The starting design was an antibody Fv directed at a bacterial DUF1543 domain-containing protein.

Target: MKLYLVHCGYYDPEISQGIYEFHVNFMVAAENFEMARANVKEKPEFKTKRMHVDGAQELEAVDGYRIELNSDASLAGESRVTPLHHRDLAPKKPIPSTS

Starting design: VH: QVQLVQSGAEVKKPGSSVKVSCKASGGISLNSQFSWVRQAPGQGLEWMGWINEDNDQTNYAQKFQGRVIITADESSNTAYMELNSLKSEDTAVYYCAKDMPSIFIGGVWQEQKALGIWGQGTMVTVSS VL: DIVLTQTPLSLPVSLGDQASISCRSSQSVVDSNGNTFFHWYLQKPGQSPKLLIYKVSNRFSGVPDRFSGSGSGTDFTLKISRVEAEDLGVYFCSQVAPGSRRTFGAGTKLELK

Predicted complex (target, then binder):
Amino acid sequence: MKLYLVHCGYYDPEISQGIYEFHVNFMVAAENFEMARANVKEKPEFKTKRMHVDGAQELEAVDGYRIELNSDASLAGESRVTPLHHRDLAPKKPIPSTS
Amino acid sequence: QVQLVQSGAEVKKPGSSVKVSCKASGGISLNSQFSWVRQAPGQGLEWMGWINEDNDQTNYAQKFQGRVIITADESSNTAYMELNSLKSEDTAVYYCAKDMPSIFIGGVWQEQKALGIWGQGTMVTVSS
Amino acid sequence: DIVLTQTPLSLPVSLGDQASISCRSSQSVVDSNGNTFFHWYLQKPGQSPKLLIYKVSNRFSGVPDRFSGSGSGTDFTLKISRVEAEDLGVYFCSQVAPGSRRTFGAGTKLELK
Repeated sequence: MKLYLVHCGYYDPEISQGIYEFHVNFMVAAENFEMARANVKEKPEFKTKRMHVDGAQELEAVDGYRIELNSDASLAGESRVTPLHHRDLAPKKPIPSTS
Repeated sequence: QVQLVQSGAEVKKPGSSVKVSCKASGGISLNSQFSWVRQAPGQGLEWMGWINEDNDQTNYAQKFQGRVIITADESSNTAYMELNSLKSEDTAVYYCAKDMPSIFIGGVWQEQKALGIWGQGTMVTVSS
Repeated sequence: DIVLTQTPLSLPVSLGDQASISCRSSQSVVDSNGNTFFHWYLQKPGQSPKLLIYKVSNRFSGVPDRFSGSGSGTDFTLKISRVEAEDLGVYFCSQVAPGSRRTFGAGTKLELK
């Protein structure tokens, strides 16, 4: 199981007659790129916007840390992310402890 | 090493249609776009259109709009170009080509949009 | 539609000569993001076209460093510092407009005197 960053493009028909290409990145877990591409193509946003894959990379290691993916059935479903916003880092609001 | 292998030469009569195939093999191509380019004998290159095999979206050069149909079969990694209502002026070598993938350099994705891989070409002769 | 005008259409050379090919576009080929999708292709006799230079000045894999591309806006140049026999053929400039719509120059035939 590997971590992929998949770079996708699409055209918005409501902007400049659909001639400009917009881009989105997806993070996906898969055994290989072929499966990563298949997983990306099943995402609702990919289908709704009629996207296409422009490029990809595997994230093997970052800053001297190897990326290892461990299966956990309790985490099935939508990806869990903690978005950080500049207002969440404002001085009047406590910054949560990171895990 | 992705390779593009095209179908064989064809001889056609005016008013008929031709369908040329282009199969990608020998590796994984990250970019989903196939382009078709033709070259009349002794002439330059002429872009006909592209298809994205992920979603079957197409874009055709104005000159070929209404006569060209580009399709793809993602399961076989094959693109097709059909040209209808053939005229003698359509006698040409027809090439398929694939775009270079976008690459991630210096924290940004960089588009290339260059045709990095070309098929061997398919000669289509239109004669009475 | 962007028209690319190549000059010269025929370039007779001796081996070892420097060669220079110009391509001028009918309008700027710099897109709204600052990208210049301008490329050079070489078609050797009896072969398919092959990518030579992409995005103005980048040599494609396997292309010798005697090839260089330059230019901006509407004016682009391909130079060969020392022509070798394997460099003979037809050179095409190309640009990519929004919607990935492409045009090519008419070609420059590099040939022996």

The heavy chain made most of the contacts. CDR-H1 lay against target Phe33 and Val53, CDR-H2 met the helical Arg37 and Lys41, and CDR-H3 covered the target's strands, with heavy Trp109 on Leu5, His7, Gly55 and Ala56. The light chain's CDR-L3 touched a target loop at Ile19 and Tyr20.

All structures and outcomes were computed, not measured, so a mutant's rank reflects only predicted binding. Each mutant was built on and compared with the incumbent, the best design so far. Numbering is sequential along each chain; antibody residues are marked heavy or light, and unmarked residues are the target's.

## Mutant 1: heavy Ile28Gly

Heavy Ile28 in CDR-H1 rested against target Phe33. With glycine there, the design ranked about level with the incumbent. The Phe33 contact vanished and nearby polar contacts shifted. Heavy Leu30 also covered that ring, which may have made the isoleucine dispensable.

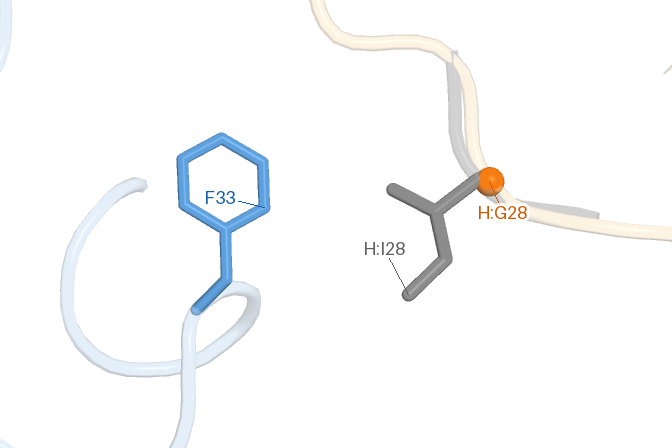
Heavy Ile28Gly beside target Phe33, with the old side chain gray, the new one orange and target residues blue. In every panel, a dashed line is a polar contact in that particular model; only those that persist from model to model count as bonds in the text.

## Mutant 2: heavy Ser32Thr and Glu111Pro

Heavy Ser32 hydrogen-bonded to the backbone of target Val53. Heavy Glu111 in CDR-H3 bonded to His23 but sat near the acidic Glu21 and Asp54. The pair left the ranking essentially unchanged. Threonine kept one bond to Val53, while proline made no lasting contact. Relief of charge repulsion may have offset the lost bonds.

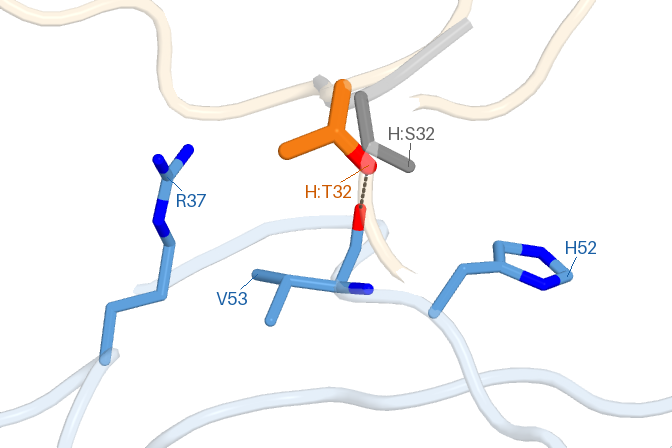
Heavy Ser32Thr with target Arg37, His52 and Val53.

## Mutant 3: light Gly99Lys

Light Gly99 in CDR-L3 shared a backbone hydrogen bond with target Ile19. Lysine scored on a par with it. The new side chain lay along Tyr11, Gly18 and Ile19, apparently an even trade for the bond, which disappeared.

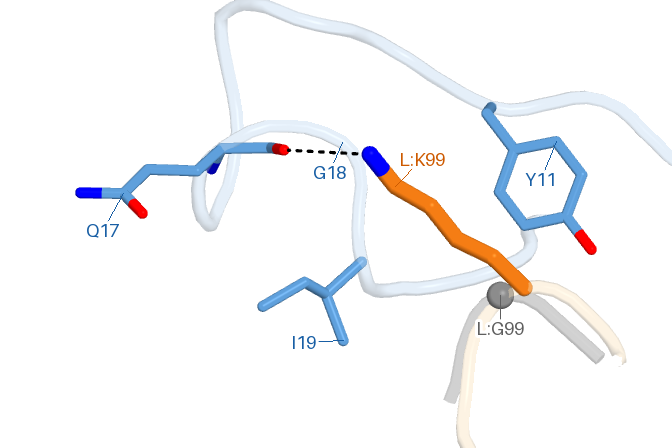
Light Gly99Lys with target Tyr11, Gly18 and Ile19.

## Mutant 4: heavy Pro101Leu

Heavy Pro101 in CDR-H3 only grazed target Asp54. The leucine mutant ranked lower. It reached Gly55, but hydrogen bonds to Val53, His23 and Ile19 were lost elsewhere. Proline's rigid ring had probably helped hold the loop in shape.

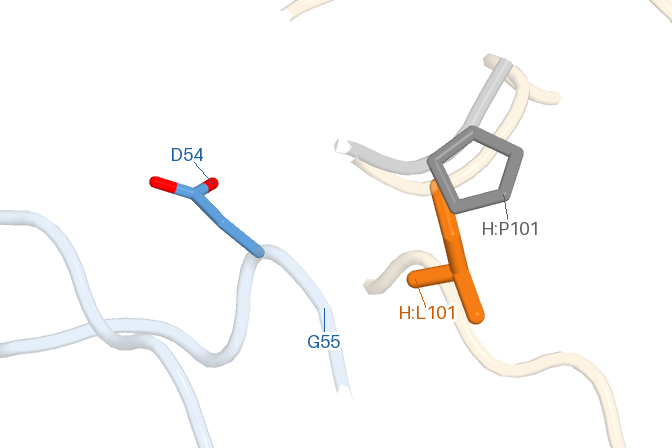
Heavy Pro101Leu with target Asp54 and Gly55.

## Mutant 5: heavy Asp54His

Heavy Asp54 in CDR-H2 formed salt bridges with target Arg37 and Lys41, bonded to the Val53 backbone and fitted against Phe46 and His52. Histidine scored far below the incumbent, and the complex could not be modelled with confidence. A bulkier ring without negative charge presumably suited this snug, basic site poorly.

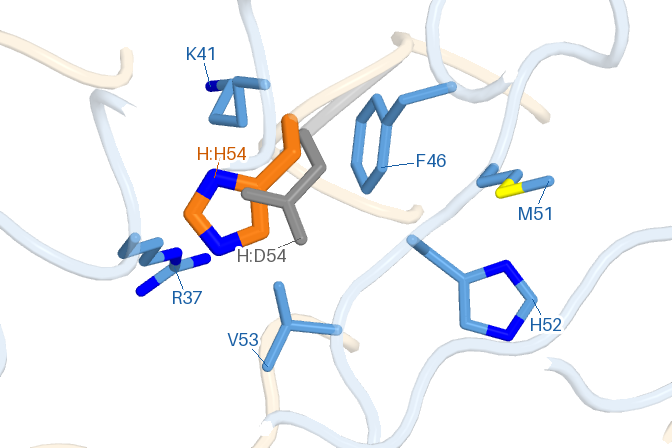
Heavy Asp54His, overlaid on the incumbent's pose, with target Arg37, Lys41, Phe46 and His52.

## Mutant 6: heavy Leu30Ile

Heavy Leu30 in CDR-H1 leaned on target Phe33. Its isomer ranked higher and became the incumbent. Isoleucine touched both Phe33 and Gly55, and the backbones of heavy Ser29 and Ile30 bonded to Arg37, which lost its salt bridge to heavy Glu53. Heavy Glu111 also gained a bond to His7 and eased away from Glu21. Branching nearer the backbone may have seated the loop better between helix and strand.

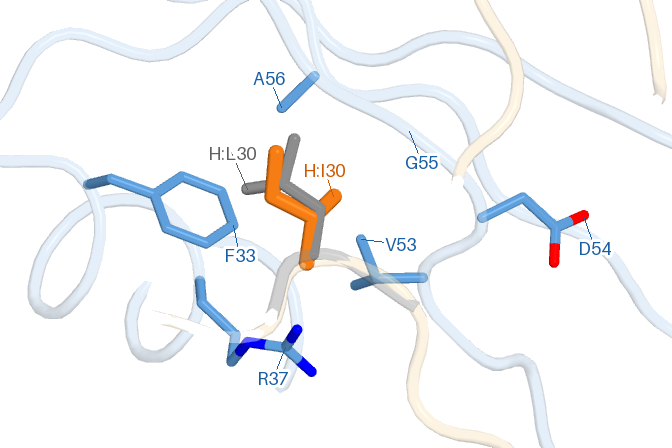
Heavy Leu30Ile with target Phe33, Arg37 and Gly55.

## Mutant 7: heavy Phe104Leu and light Ser32Asp

Heavy Phe104 in CDR-H3 lay on target Gln57, and light Ser32 in CDR-L1 brushed Tyr20. This mutant scored neither above nor below the incumbent. Leucine kept the Gln57 contact and aspartate bonded to Tyr20. Any benefit may have been cancelled as heavy Glu111 lost its His7 bond and heavy Lys113 its salt bridge to Glu21.

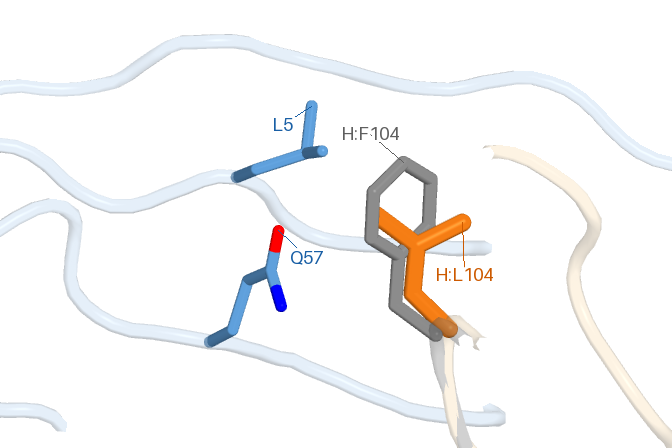
Heavy Phe104Leu with target Leu5 and Gln57.

## Mutant 8: heavy Asn52Asp and Phe104Ala

Heavy Asn52 in CDR-H2 sat against target His52, and heavy Phe104 against Gln57. Together the mutations ranked lower. Aspartate still met His52, but alanine hardly reached Gln57, and contacts with Tyr11 and His7 lapsed elsewhere. Lost bulk or added charge near target Asp54 could have been responsible; neither mutation was tested alone.

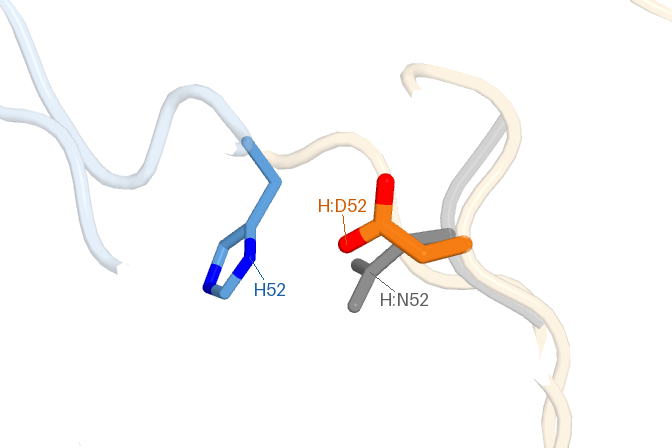
Heavy Asn52Asp with target His52.

## Mutant 9: heavy Asn52Tyr

Heavy Asn52 touched target His52 without hydrogen-bonding to it. Tyrosine scored above the incumbent and replaced it. The new residue both packed against His52 and bonded to it, a combination that neither asparagine nor aspartate had offered and that likely explained the gain.

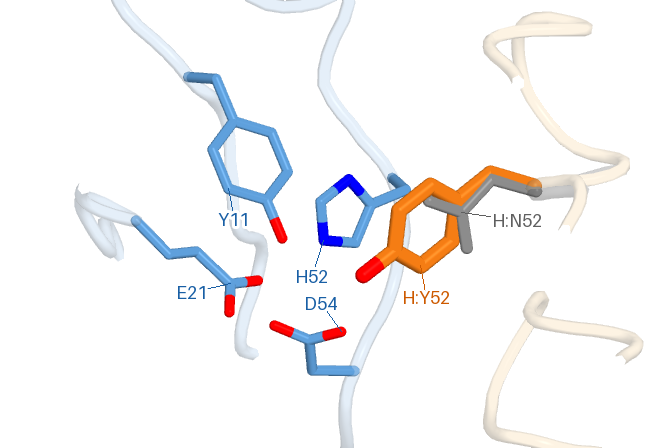
Heavy Asn52Tyr with target Tyr11, Glu21, His52 and Asp54.

## Mutant 10: heavy Asp54Val

Heavy Asp54 still paired with target Arg37 and Lys41 and bonded to Val53. Valine lowered the design's rank. It filled the space beside Lys41, Phe46 and His52, but the salt bridges and hydrogen bond were gone, as were light-chain contacts with Ile19. Alongside the histidine result, this suggested that the site needed negative charge as well as fit.

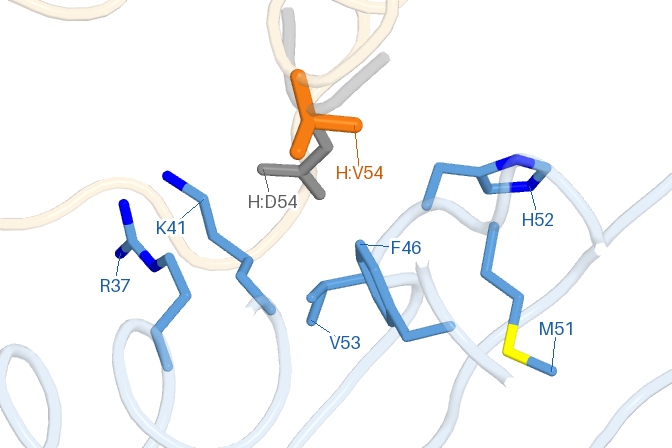
Heavy Asp54Val with target Arg37, Lys41, Phe46 and His52.

## Mutant 11: heavy Ser102Pro

Heavy Ser102 in CDR-H3 made a backbone-to-backbone hydrogen bond with target Asp54. The proline mutant scored below the incumbent. It pressed against His7, Asp54 and Gly55, and CDR-H1 gained bonds, but the original bond was lost. Proline lacks a backbone NH and restricts the chain, either of which could have spoiled pairing with the strand.

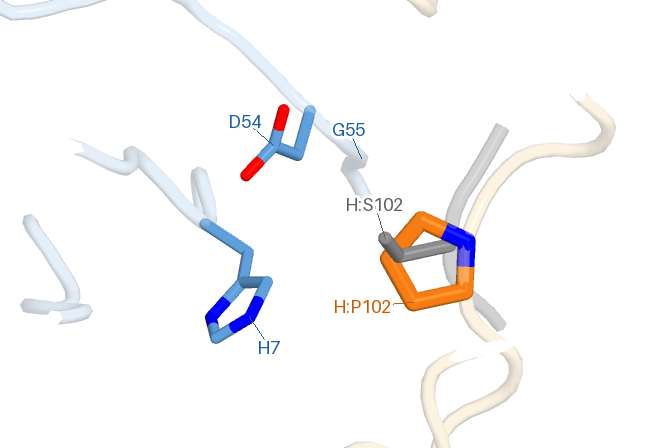
Heavy Ser102Pro with target His7, Asp54 and Gly55.

## Mutant 12: heavy Glu111Gln and light Gly99Met

Heavy Glu111 bonded to target His7 and His23 while lying near the like-charged Asp54, and light Gly99 bonded to the Ile19 backbone. The double mutant ranked higher and took over as incumbent. Glutamine bonded to Glu21 and His23, and methionine nestled against Tyr11 and Ile19, while heavy Trp50 left Tyr11. A neutral amide plausibly suited the acidic patch, and methionine the hydrophobic one, but their contributions could not be separated.

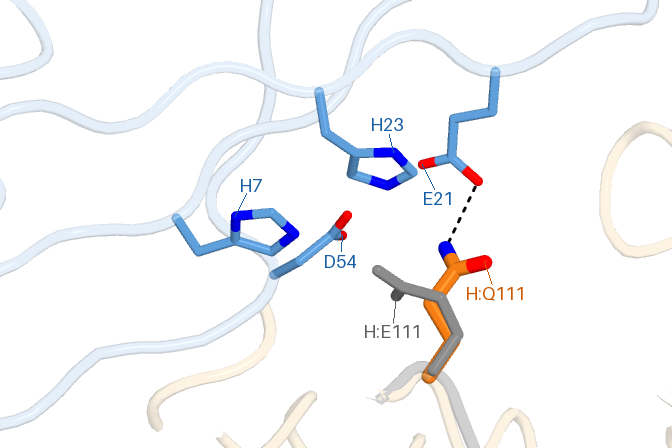
Heavy Glu111Gln with target His7, Glu21, His23 and Asp54.

## Mutant 13: heavy Asn55Arg and light Ser32Tyr

Heavy Asn55 in CDR-H2 bonded to the backbone of target Arg50 and Met51; light Ser32 had no stable contact. The incumbent scored above this pair. Tyrosine reached Tyr20 and the Glu21 backbone, but arginine kept only packing against Arg50, and heavy Gln57 lost contact there. Giving up backbone bonds while putting like charges together was a plausible cause, though untested on its own.

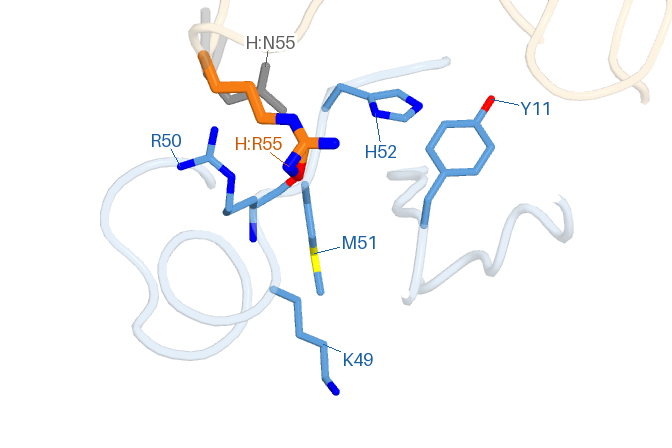
Heavy Asn55Arg with target Lys49, Arg50 and Met51.

## Mutant 14: heavy Phe104Met and light Ser100Asn

Heavy Phe104 covered target Gln57, and light Ser100 in CDR-L3 skimmed Tyr11. The ranking barely moved. Both replacements reproduced those contacts, suggesting, as leucine had, that heavy position 104 did not need an aromatic ring.

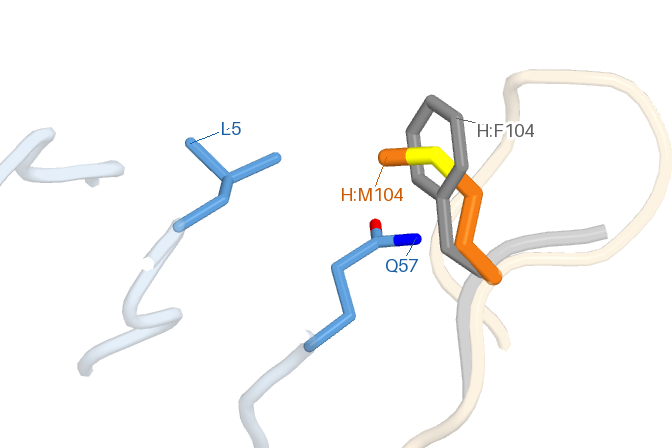
Heavy Phe104Met with target Leu5 and Gln57.

## Mutant 15: heavy Gln57Met

Heavy Gln57 in CDR-H2 lay alongside target Arg50. Methionine ranked about the same. It kept Arg50 and added Tyr11; the contacts did not explain why that brought no gain.

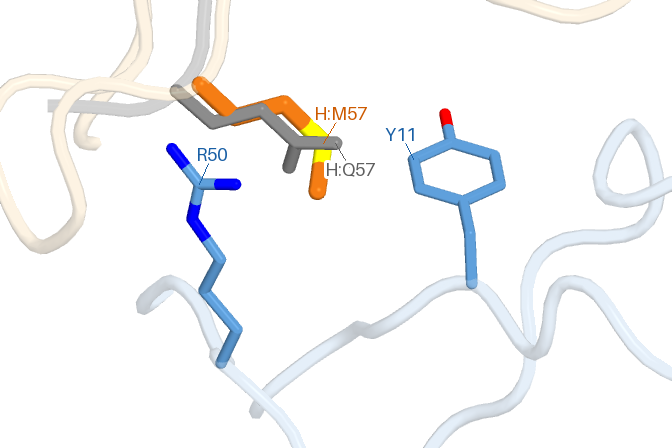
Heavy Gln57Met with target Tyr11 and Arg50.

## Mutant 16: light Ser100Asn

Light Ser100 had only a glancing contact with target Tyr11. Asparagine, this time alone, scored level with the incumbent. It made no persistent contact, consistent with a position on the fringe of the interface.

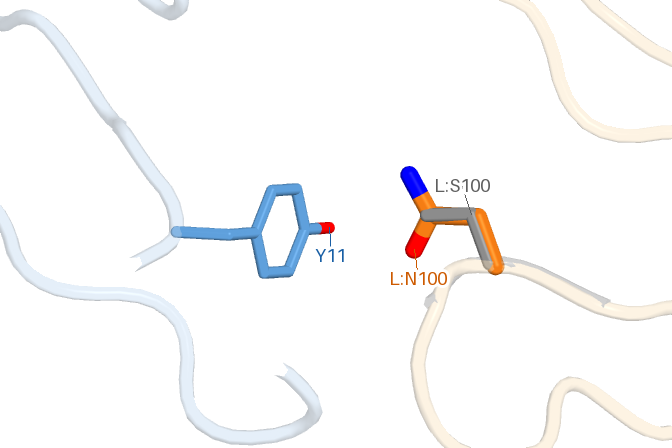
Light Ser100Asn with target Tyr11.

## The final design

The best design was mutant 12, carrying heavy Leu30Ile, Asn52Tyr and Glu111Gln with light Gly99Met. It ranked far above the start, and its interface was predicted with moderate confidence.

Final design: VH: QVQLVQSGAEVKKPGSSVKVSCKASGGISINSQFSWVRQAPGQGLEWMGWIYEDNDQTNYAQKFQGRVIITADESSNTAYMELNSLKSEDTAVYYCAKDMPSIFIGGVWQQQKALGIWGQGTMVTVSS VL: DIVLTQTPLSLPVSLGDQASISCRSSQSVVDSNGNTFFHWYLQKPGQSPKLLIYKVSNRFSGVPDRFSGSGSGTDFTLKISRVEAEDLGVYFCSQVAPMSRRTFGAGTKLELK

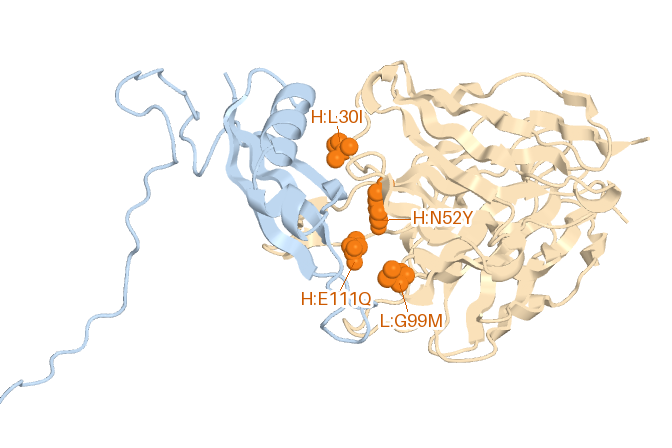
The whole final complex, with the target pale blue, the antibody pale orange and side chains that differ from the start as orange spheres.

## What the target wanted

The predictions favored a compact acid at heavy 54, paired with target Arg37 and Lys41. Around it, they favored isoleucine at heavy 30 between Phe33 and Gly55, and tyrosine at heavy 52 to pack and bond with His52. A neutral amide at heavy 111, facing Glu21 and His23, and methionine at light 99, on Tyr11 and Ile19, were favored as a pair. Heavy Trp109 made broad contact with the strands but was never varied.

The predictions argued against removing the heavy 54 charge, swapping heavy Pro101 for leucine, or placing proline at heavy 102, whose backbone paired with target Asp54. Less certainly, they favored keeping heavy Asn55 on the Arg50 loop and a sizeable hydrophobic side chain at heavy 104. Heavy 28, heavy 57 and light 100 tolerated the changes tried, and added contact did not by itself improve predicted binding.